# Nanobody variants against a Pelagibacterium cupin protein

The target is a cupin domain-containing protein from Pelagibacterium sp. YIM 151497.

Target sequence: MALAHVEPGASRNLLHEPQTAKSTALVKTDAFEAINLVVPQGRIIAPHDVEGPITLYCIKGRVALVLEEKEVEMQTGDWLHLEGGITHGLRGVEEARLILTIIYVQG

Starting nanobody (the binder), numbered sequentially: QVQLQESGGGLVQAGGSLRLSCKASGITEIFAFWTWYRQAPGKERELVALIKKNGNGITVDSVKGRFTISRDNVQNTVYLEMNNLKPEDTAVYYCNAGRSRSLEYYWGQGTQVTVSS

Here is the predicted structure of the unmutated complex.
């Protein structure tokens, strides 16, 4: 079941929402996209990239961010960003939820 | 044009072993990642293993300790060594590869693995 996108200026407390089985889009605009990612323990989210830069914010749990040469662990409260085009995957160390923001590159 | 071709699938008894290979042609660049996926009848395709450019491989929990992924950058080939196979490992296995800093991903056509009890 797809949830409605979050309207501009409307707040949404993602930690108080019921746990869903799948990642869901929070919002998609002409400039960016934000996704509530669900990463079960032991699950690997396939490596991929996007043209523009991204940010990742771990709001619950623990994951490993899988990069070409290394892994970076993220736990609740950890935030990072990657340049556009950096191929990355995620591996659930503990069941986790993250906010992925994708910044679109304007051509 | 870049093409990926899997090989090494087949029919095997439970407890047996198989080694899958996937060779890339039409490219000389070293891929950032190789991945193996599998799709069992009636199920969604799922990632099984990935391997980074430096050769460090990672497997999902359901096959941890039984499957090992490796790569040969000179031969542009990825391997999946599957040991102690179980009927639930029965699936079509696909390789997938991607370049660093690229939106291009490549898929093989798949190889059938059937594990009888």
């Amino acid at each position: 079941m797809a949830l409605a996108h979050v309207e501009p200026g409307a707040s949404r407390n993602l930690l108080h929402e019921p746990q869903t089985a799948k990642s869901t889009a929070l919002v998609k605009t002409d400039a960016f996209e934000a996704i509530n990612l669900v990463v079960p323990q032991g699950r690997i989210i396939a490596p991929h990239d996007v043209e523009g830069p991204i940010t990742l914010y771990c709001i619950k749990g623990r994951v490993a961010l899988v990069l070409e040469e290394k892994e970076v662990e993220m736990q609740t409260g950890d935030w990072l960003h990657l340049e556009g085009g950096i191929t990355h995957g995620l591996r659930g160390v503990e069941e986790a939820r993250l906010i992925l923001t994708i910044i679109y590159v304007q051509g | 044009q870049v093409q990926l071709q899997e090989s090494g699938g087949g029919l095997v008894q439970a407890g047996g072993s198989l080694r899958l290979s996937c060779k890339a042609s039409g490219i000389t660049e070293i891929f950032a990642f190789w991945t193996w996926y599998r799709q069992a009848p009636g199920k969604e395709r799922e990632l099984v293993a990935l391997i980074k450019k430096n050769g460090n491989g990672i497997t999902v929990d359901s096959v941890k300790g039984r499957f090992t992924i490796s790569r040969d950058n000179v031969q542009n080939t990825v391997y999946l060594e599957m040991n102690n196979l179980k009927p639930e490992d029965t699936a079509v296995y696909y390789c997938n590869a991607g370049r660093s800093r690229s939106l291009e991903y490549y898929w093989g056509q798949g190889t059938q693995v059937t594990v009888s009890s």

All structures and binding effects described here are computed, not measured.

1. Y105R, in the binder's CDR3, is predicted to impair binding. Y105 rests against target H48 and hydrogen-bonds to the backbone and side chain of target D49. Arginine could in principle pair with that aspartate, but the variant cannot be placed reliably on the target. The starting design remains the baseline.

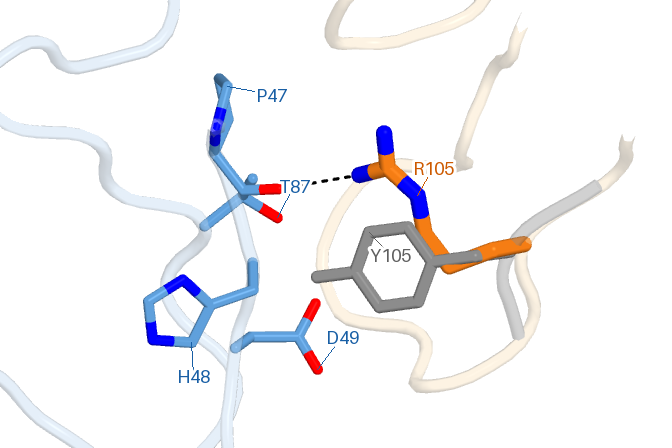
Y105R near target P47, H48, D49 and T87, with old side chains gray, new ones orange and target residues blue, as in all close-ups. Here and below, any dashes link polar atoms that lie close in one sampled model; a bond that most other predictions lack is treated as absent in the text.

2. With N54S in CDR2 and G98R in CDR3, the modelled interface improves. N54 hydrogen-bonds to the backbone of target E69, whereas S54 makes a backbone-to-backbone bond with target E68. Unlike glycine, R98 engages the target's P47–D49 loop, forming a salt bridge with D49 and a hydrogen bond to the P47 backbone. These gains plausibly outweigh lost packing on target G42 and I44, though neither edit is tested alone. Both enter the baseline.

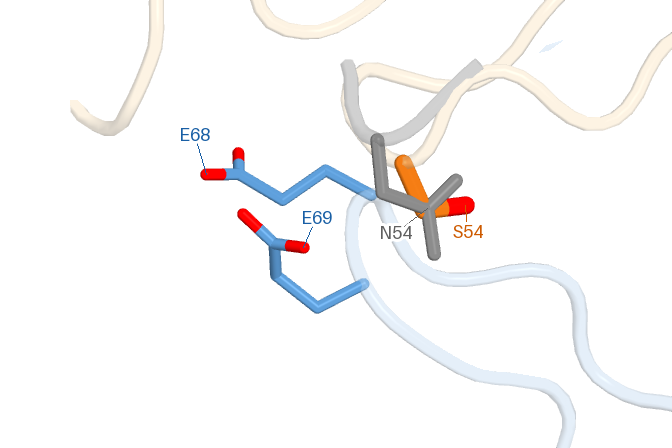
N54S beside target E68 and E69.

3. Predicted binding is much weaker with the CDR3 edits S100Y and R101K. In the baseline, S100 hydrogen-bonds to target E68, and R101 pairs with target E83 and lies against I86. Tyrosine may be too bulky to replace serine, but no dependable pose emerges to show which edit is responsible. Neither is kept.

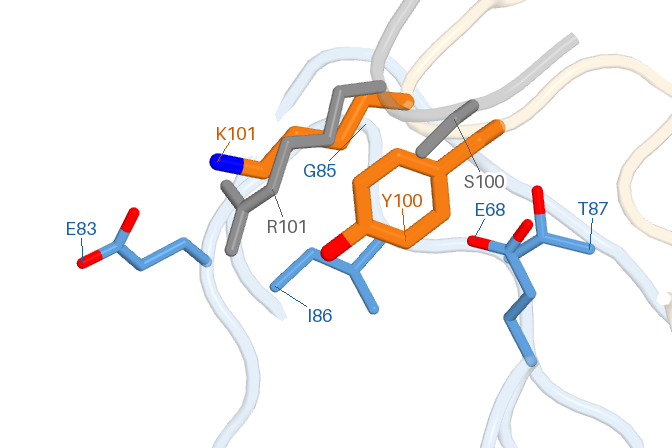
S100Y and R101K with target E68, E83, G85, I86 and T87.

4. Combining L50W in CDR2 with R98L in CDR3 makes the modelled interface deteriorate sharply. Both original residues touch target P47. Leucine cannot supply the salt bridge from R98 to target D49, and tryptophan may crowd the proline. The variant's placement is too uncertain to confirm either explanation, and it is dropped.

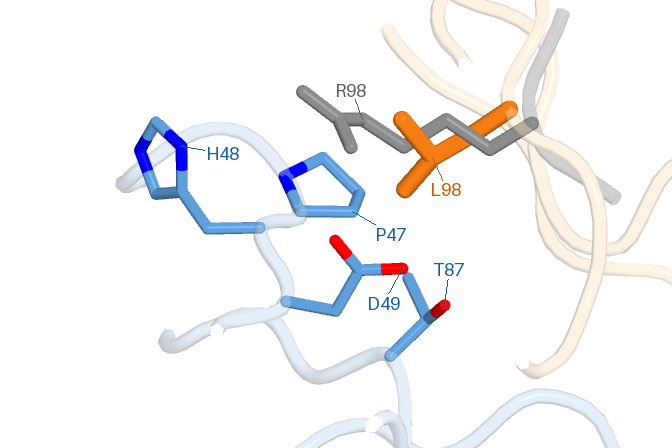
R98L near target P47, H48, D49 and T87.

5. S102N, in CDR3, is predicted to impair binding severely. Serine only grazes target G85, and asparagine only grazes target D49, so the local contacts explain little. Elsewhere, salt bridges from binder K52 to target E71 and from binder R101 to target E83 disappear, while framework contacts with target G42 and I44 return. This suggests a shift of the whole binder. S102 is retained.

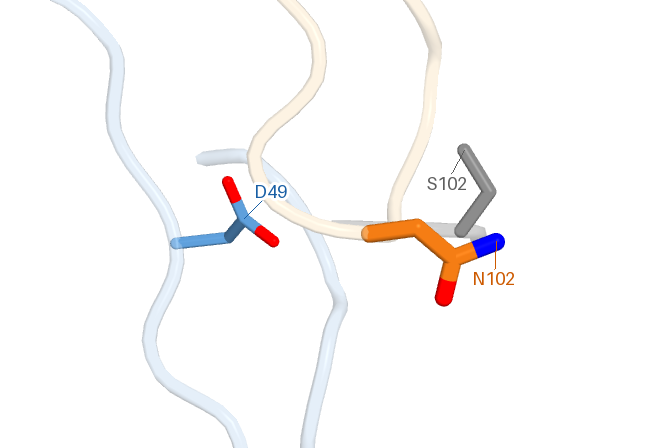
S102N beside target D49.

6. K52M in CDR2 and L103S in CDR3 together give stronger predicted binding. M52 gives up lysine's salt bridge to target E71 but packs more broadly, against V66 and the stretch from E68 to E71. Its flexible, nonpolar chain probably suits the valine and the aliphatic parts of these charged residues. S103 loses most of leucine's contact with target D49–E51. Binder V60 and D61 regain target I44 and G42, while binder K53 and R101 lose salt bridges. The pair joins the baseline, with the credit unresolved.

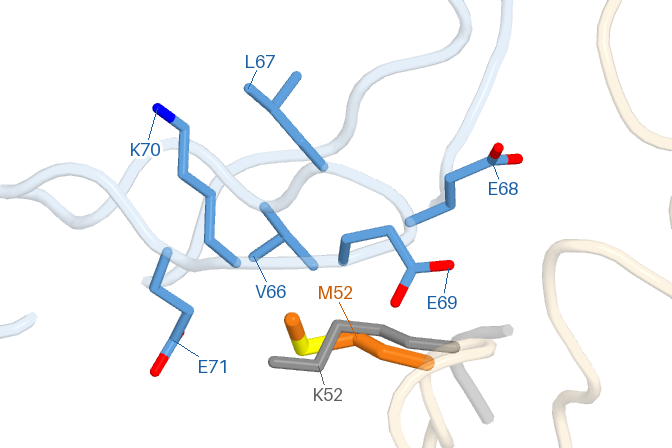
K52M against target V66 and L67 through E71.

7. The modelled interface deteriorates markedly with A32L and T35N in CDR1. A32 sits against target E68, whereas the larger leucine only brushes it, along with D49 and T87. Binder position 35 has marginal contact with target P47 either way. Binder S54 also loses its backbone bond to E68, so leucine may be pushing that target loop away from CDR2. Both edits are discarded.

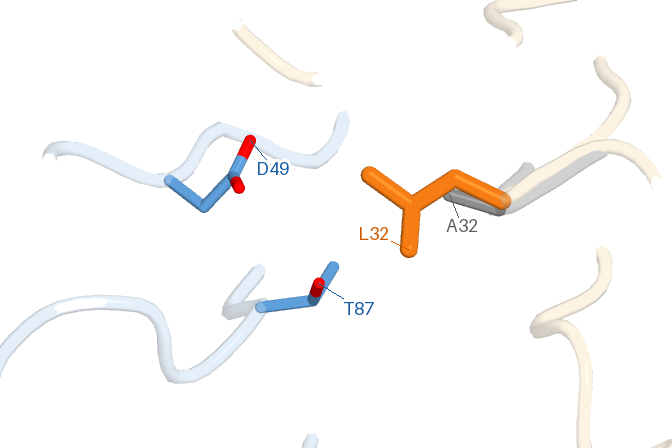
A32L near target D49 and T87, with the old binder superimposed on the new pose.

8. W34V, in CDR1, is predicted to improve binding. Neither residue makes lasting contact with the target, so the contacts do not explain the gain. An indirect effect on the neighboring binder residue F33, which lies against target P47, V66–E68 and T87, is conceivable. V34 becomes part of the baseline.

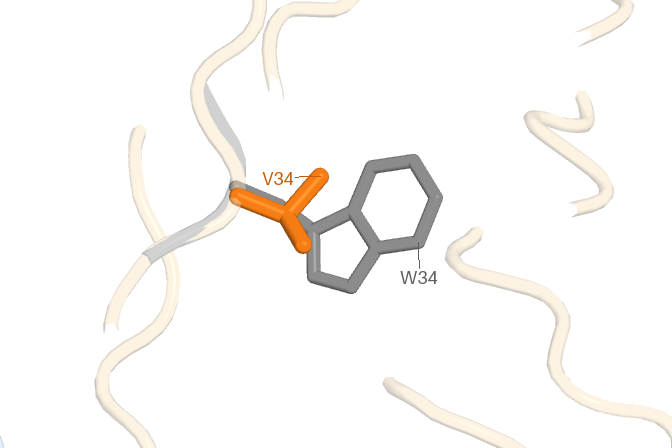
W34V, with no target residue close enough to be drawn.

9. With S100R and S102L in CDR3, predicted binding is far weaker. R100 replaces serine's hydrogen bond to target E68 with a salt bridge, and L102 packs against target D49 and E51, where serine only skims T87. The added contacts do not account for the loss, although placing leucine against acidic groups may carry a desolvation cost. Both serines stay.

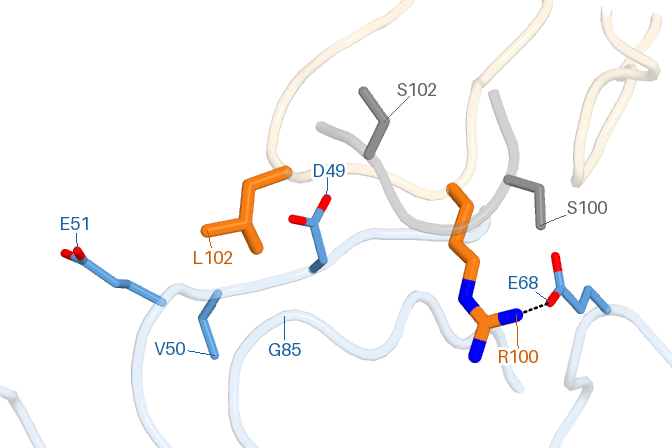
S100R and S102L with target D49, V50, E51, E68 and G85.

10. I58M, in CDR2, leaves predicted binding essentially unchanged. Methionine preserves isoleucine's packing on the target strand residues I44, V66 and R91, losing only E71. This patch appears to accept either aliphatic side chain, and the baseline keeps I58.

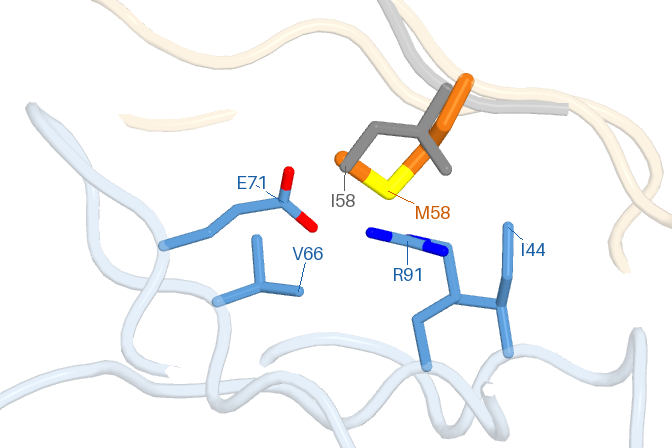
I58M among target I44, V66, E71 and R91.

11. The CDR2 edits M52A and I58V are predicted to impair binding greatly. A52 retains only target E68, and V58 only target I44 and R91, so both withdraw from V66 and E71. Binder L50 now reaches V66 and binder K53 pairs with E68, but these gains apparently cannot replace the packing of the longer side chains. The variant is set aside.

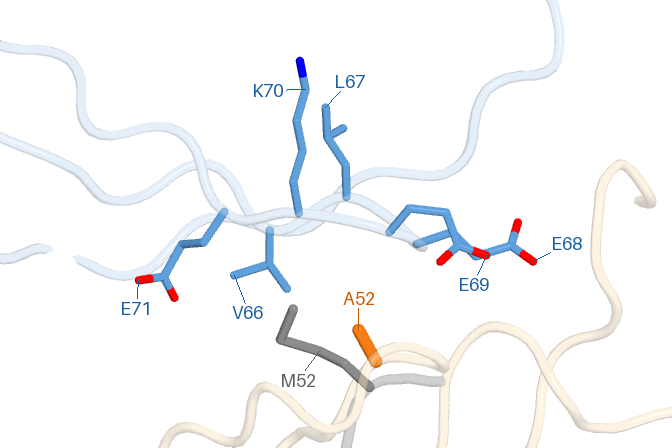
M52A facing target V66 and L67 through E71.

12. F33P in CDR1 with L50I in CDR2 causes a large deterioration of the modelled interface. Phenylalanine spans target P47, V66–E68 and T87, whereas proline reaches only P47 and T87. Binder S54 also loses its hold on target E68 and E69. Since I50 still contacts P47 as leucine does, the missing aromatic ring is the likelier cause. Neither edit is adopted.

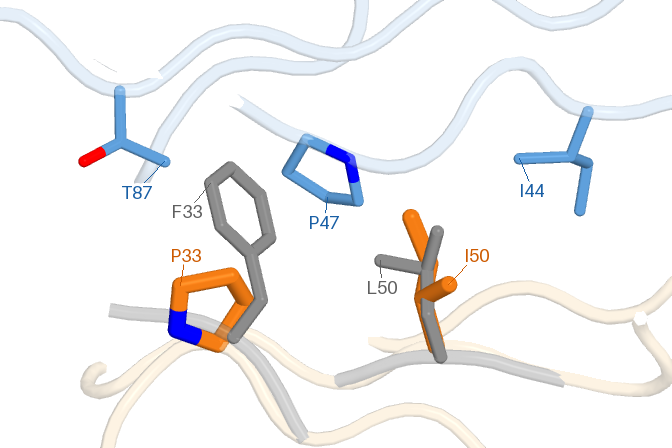
F33P and L50I with target I44, P47 and T87, the old binder superimposed on the new pose.

13. Predicted binding again weakens substantially with F33S in CDR1 and K53R in CDR2. S33 touches only target P47, and R53 lacks the backbone bond that K53 makes to target E68. Binder M52 moves from target V66 and K70 toward P47 and T87, seemingly into the space the ring vacates. The baseline is unchanged.

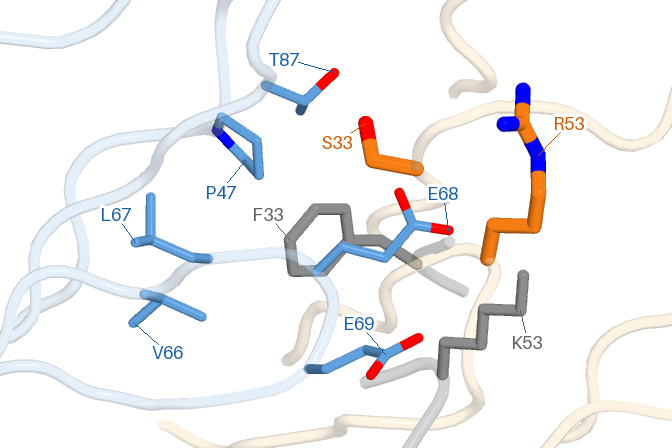
F33S and K53R with target P47, V66 through E69, and T87.

14. The modelled interface deteriorates with T59S in CDR2 and S102G in CDR3. Both binder positions are peripheral before and after editing, with 59 near target I44 and 102 near T87. The contacts offer no clear reason, though glycine could loosen CDR3. These edits are not carried forward.

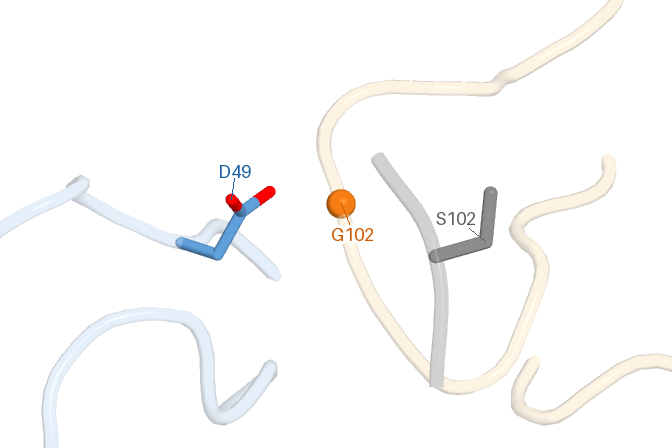
S102G near target D49.

15. R98S and S102K, both in CDR3, are predicted to impair binding. S98 loses arginine's bonds to target P47 and D49, and K102 approaches D49 without forming a replacement salt bridge. Binder Y105 regains hydrogen bonds to D49, which may soften the loss. The baseline stands.

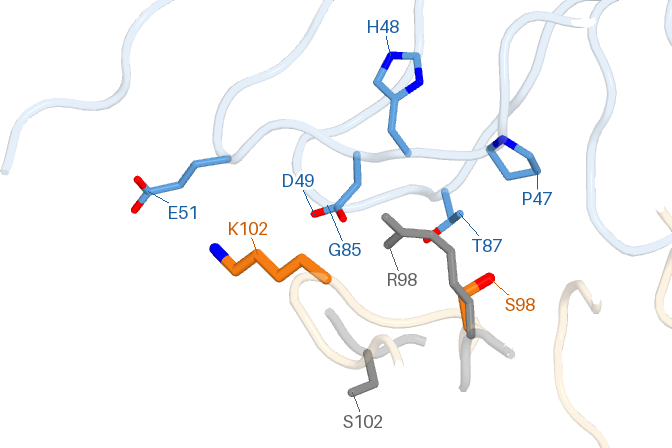
R98S and S102K with target P47, H48, D49, E51, G85 and T87.

16. M52R in CDR2 and Y105E in CDR3 yield much weaker predicted binding. R52 keeps most of methionine's packing and hydrogen-bonds to the backbone of target E68 and E69, but binder K53 and S54 lose their backbone bonds to E68. Arginine may be disrupting that pairing. Binder position 105 has no persistent target contact before or after, although a new negative charge could be unfavorable near this acidic surface. Neither edit is retained.

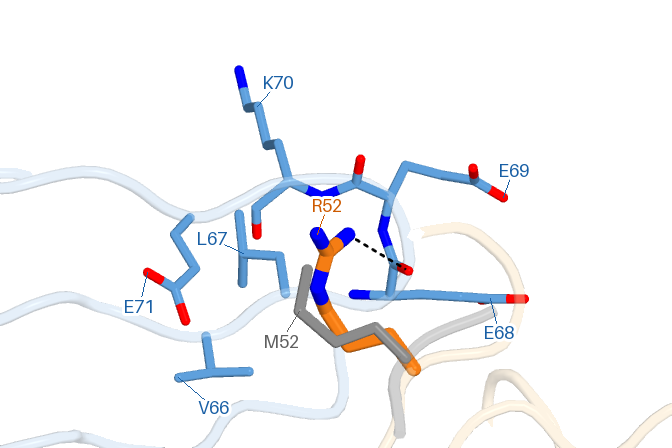
M52R against target V66 and L67 through E71.

17. With I58Y in CDR2 and R98F in CDR3, the modelled interface deteriorates considerably. Y58 hydrogen-bonds to target E71 but leaves the nonpolar I44 and V66. F98 rests on target T87, abandoning arginine's bonds to P47 and D49. Binder S103 and Y105 form new hydrogen bonds to that loop, apparently without compensating, and binder S54 loses its backbone bond to target E68. The variant is not kept.

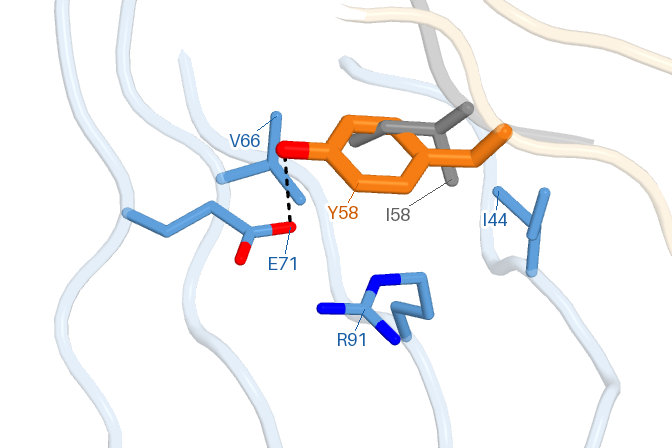
I58Y among target I44, V66, E71 and R91.

The best design is variant 8, which carries W34V, K52M, N54S, G98R and L103S. Its interface is modelled with confidence, and its predicted binding is far stronger than that of the starting nanobody.

Final sequence: QVQLQESGGGLVQAGGSLRLSCKASGITEIFAFVTWYRQAPGKERELVALIMKSGNGITVDSVKGRFTISRDNVQNTVYLEMNNLKPEDTAVYYCNARRSRSSEYYWGQGTQVTVSS

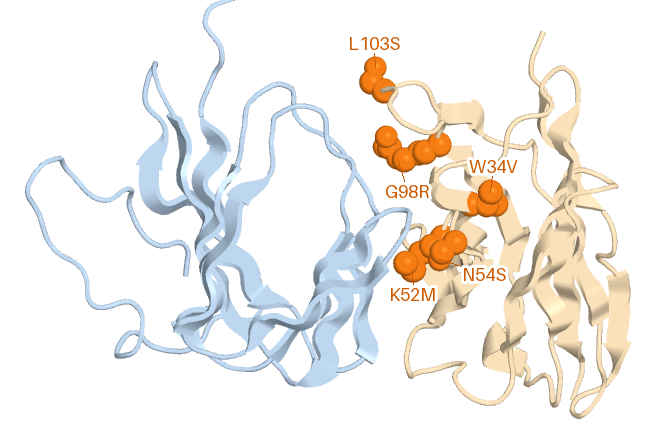
The final complex, with the target pale blue, the binder pale orange and side chains that differ from the start as orange spheres.

The predictions favor a nonpolar center bordered by polar contacts to the target's acidic loops. At the center, they favor an aromatic ring at binder position 33 across target P47, V66 and T87, leucine at 50 against P47, methionine at 52 along V66 and E68–E71, and isoleucine or methionine at 58 over I44 and V66. Framework residues L47, V60 and D61 extend the interface toward target I44 and G42. Target E68 is best served by backbone bonds from binder K53 and S54, with a small alanine at 32 and serine at 100. Target D49 and the P47 backbone suit arginine at 98. Away from the main contacts, valine at binder position 34 and serine at 102 are preferred for unclear reasons.

Variants that shrink binder residues 33, 52 or 58, enlarge 32 or 100, or replace R98 all fare worse in the models, although these preferences come from paired edits. The predictions also argue against adding positive charge merely because the target is acidic, since a new salt bridge can accompany a poorer modelled interface.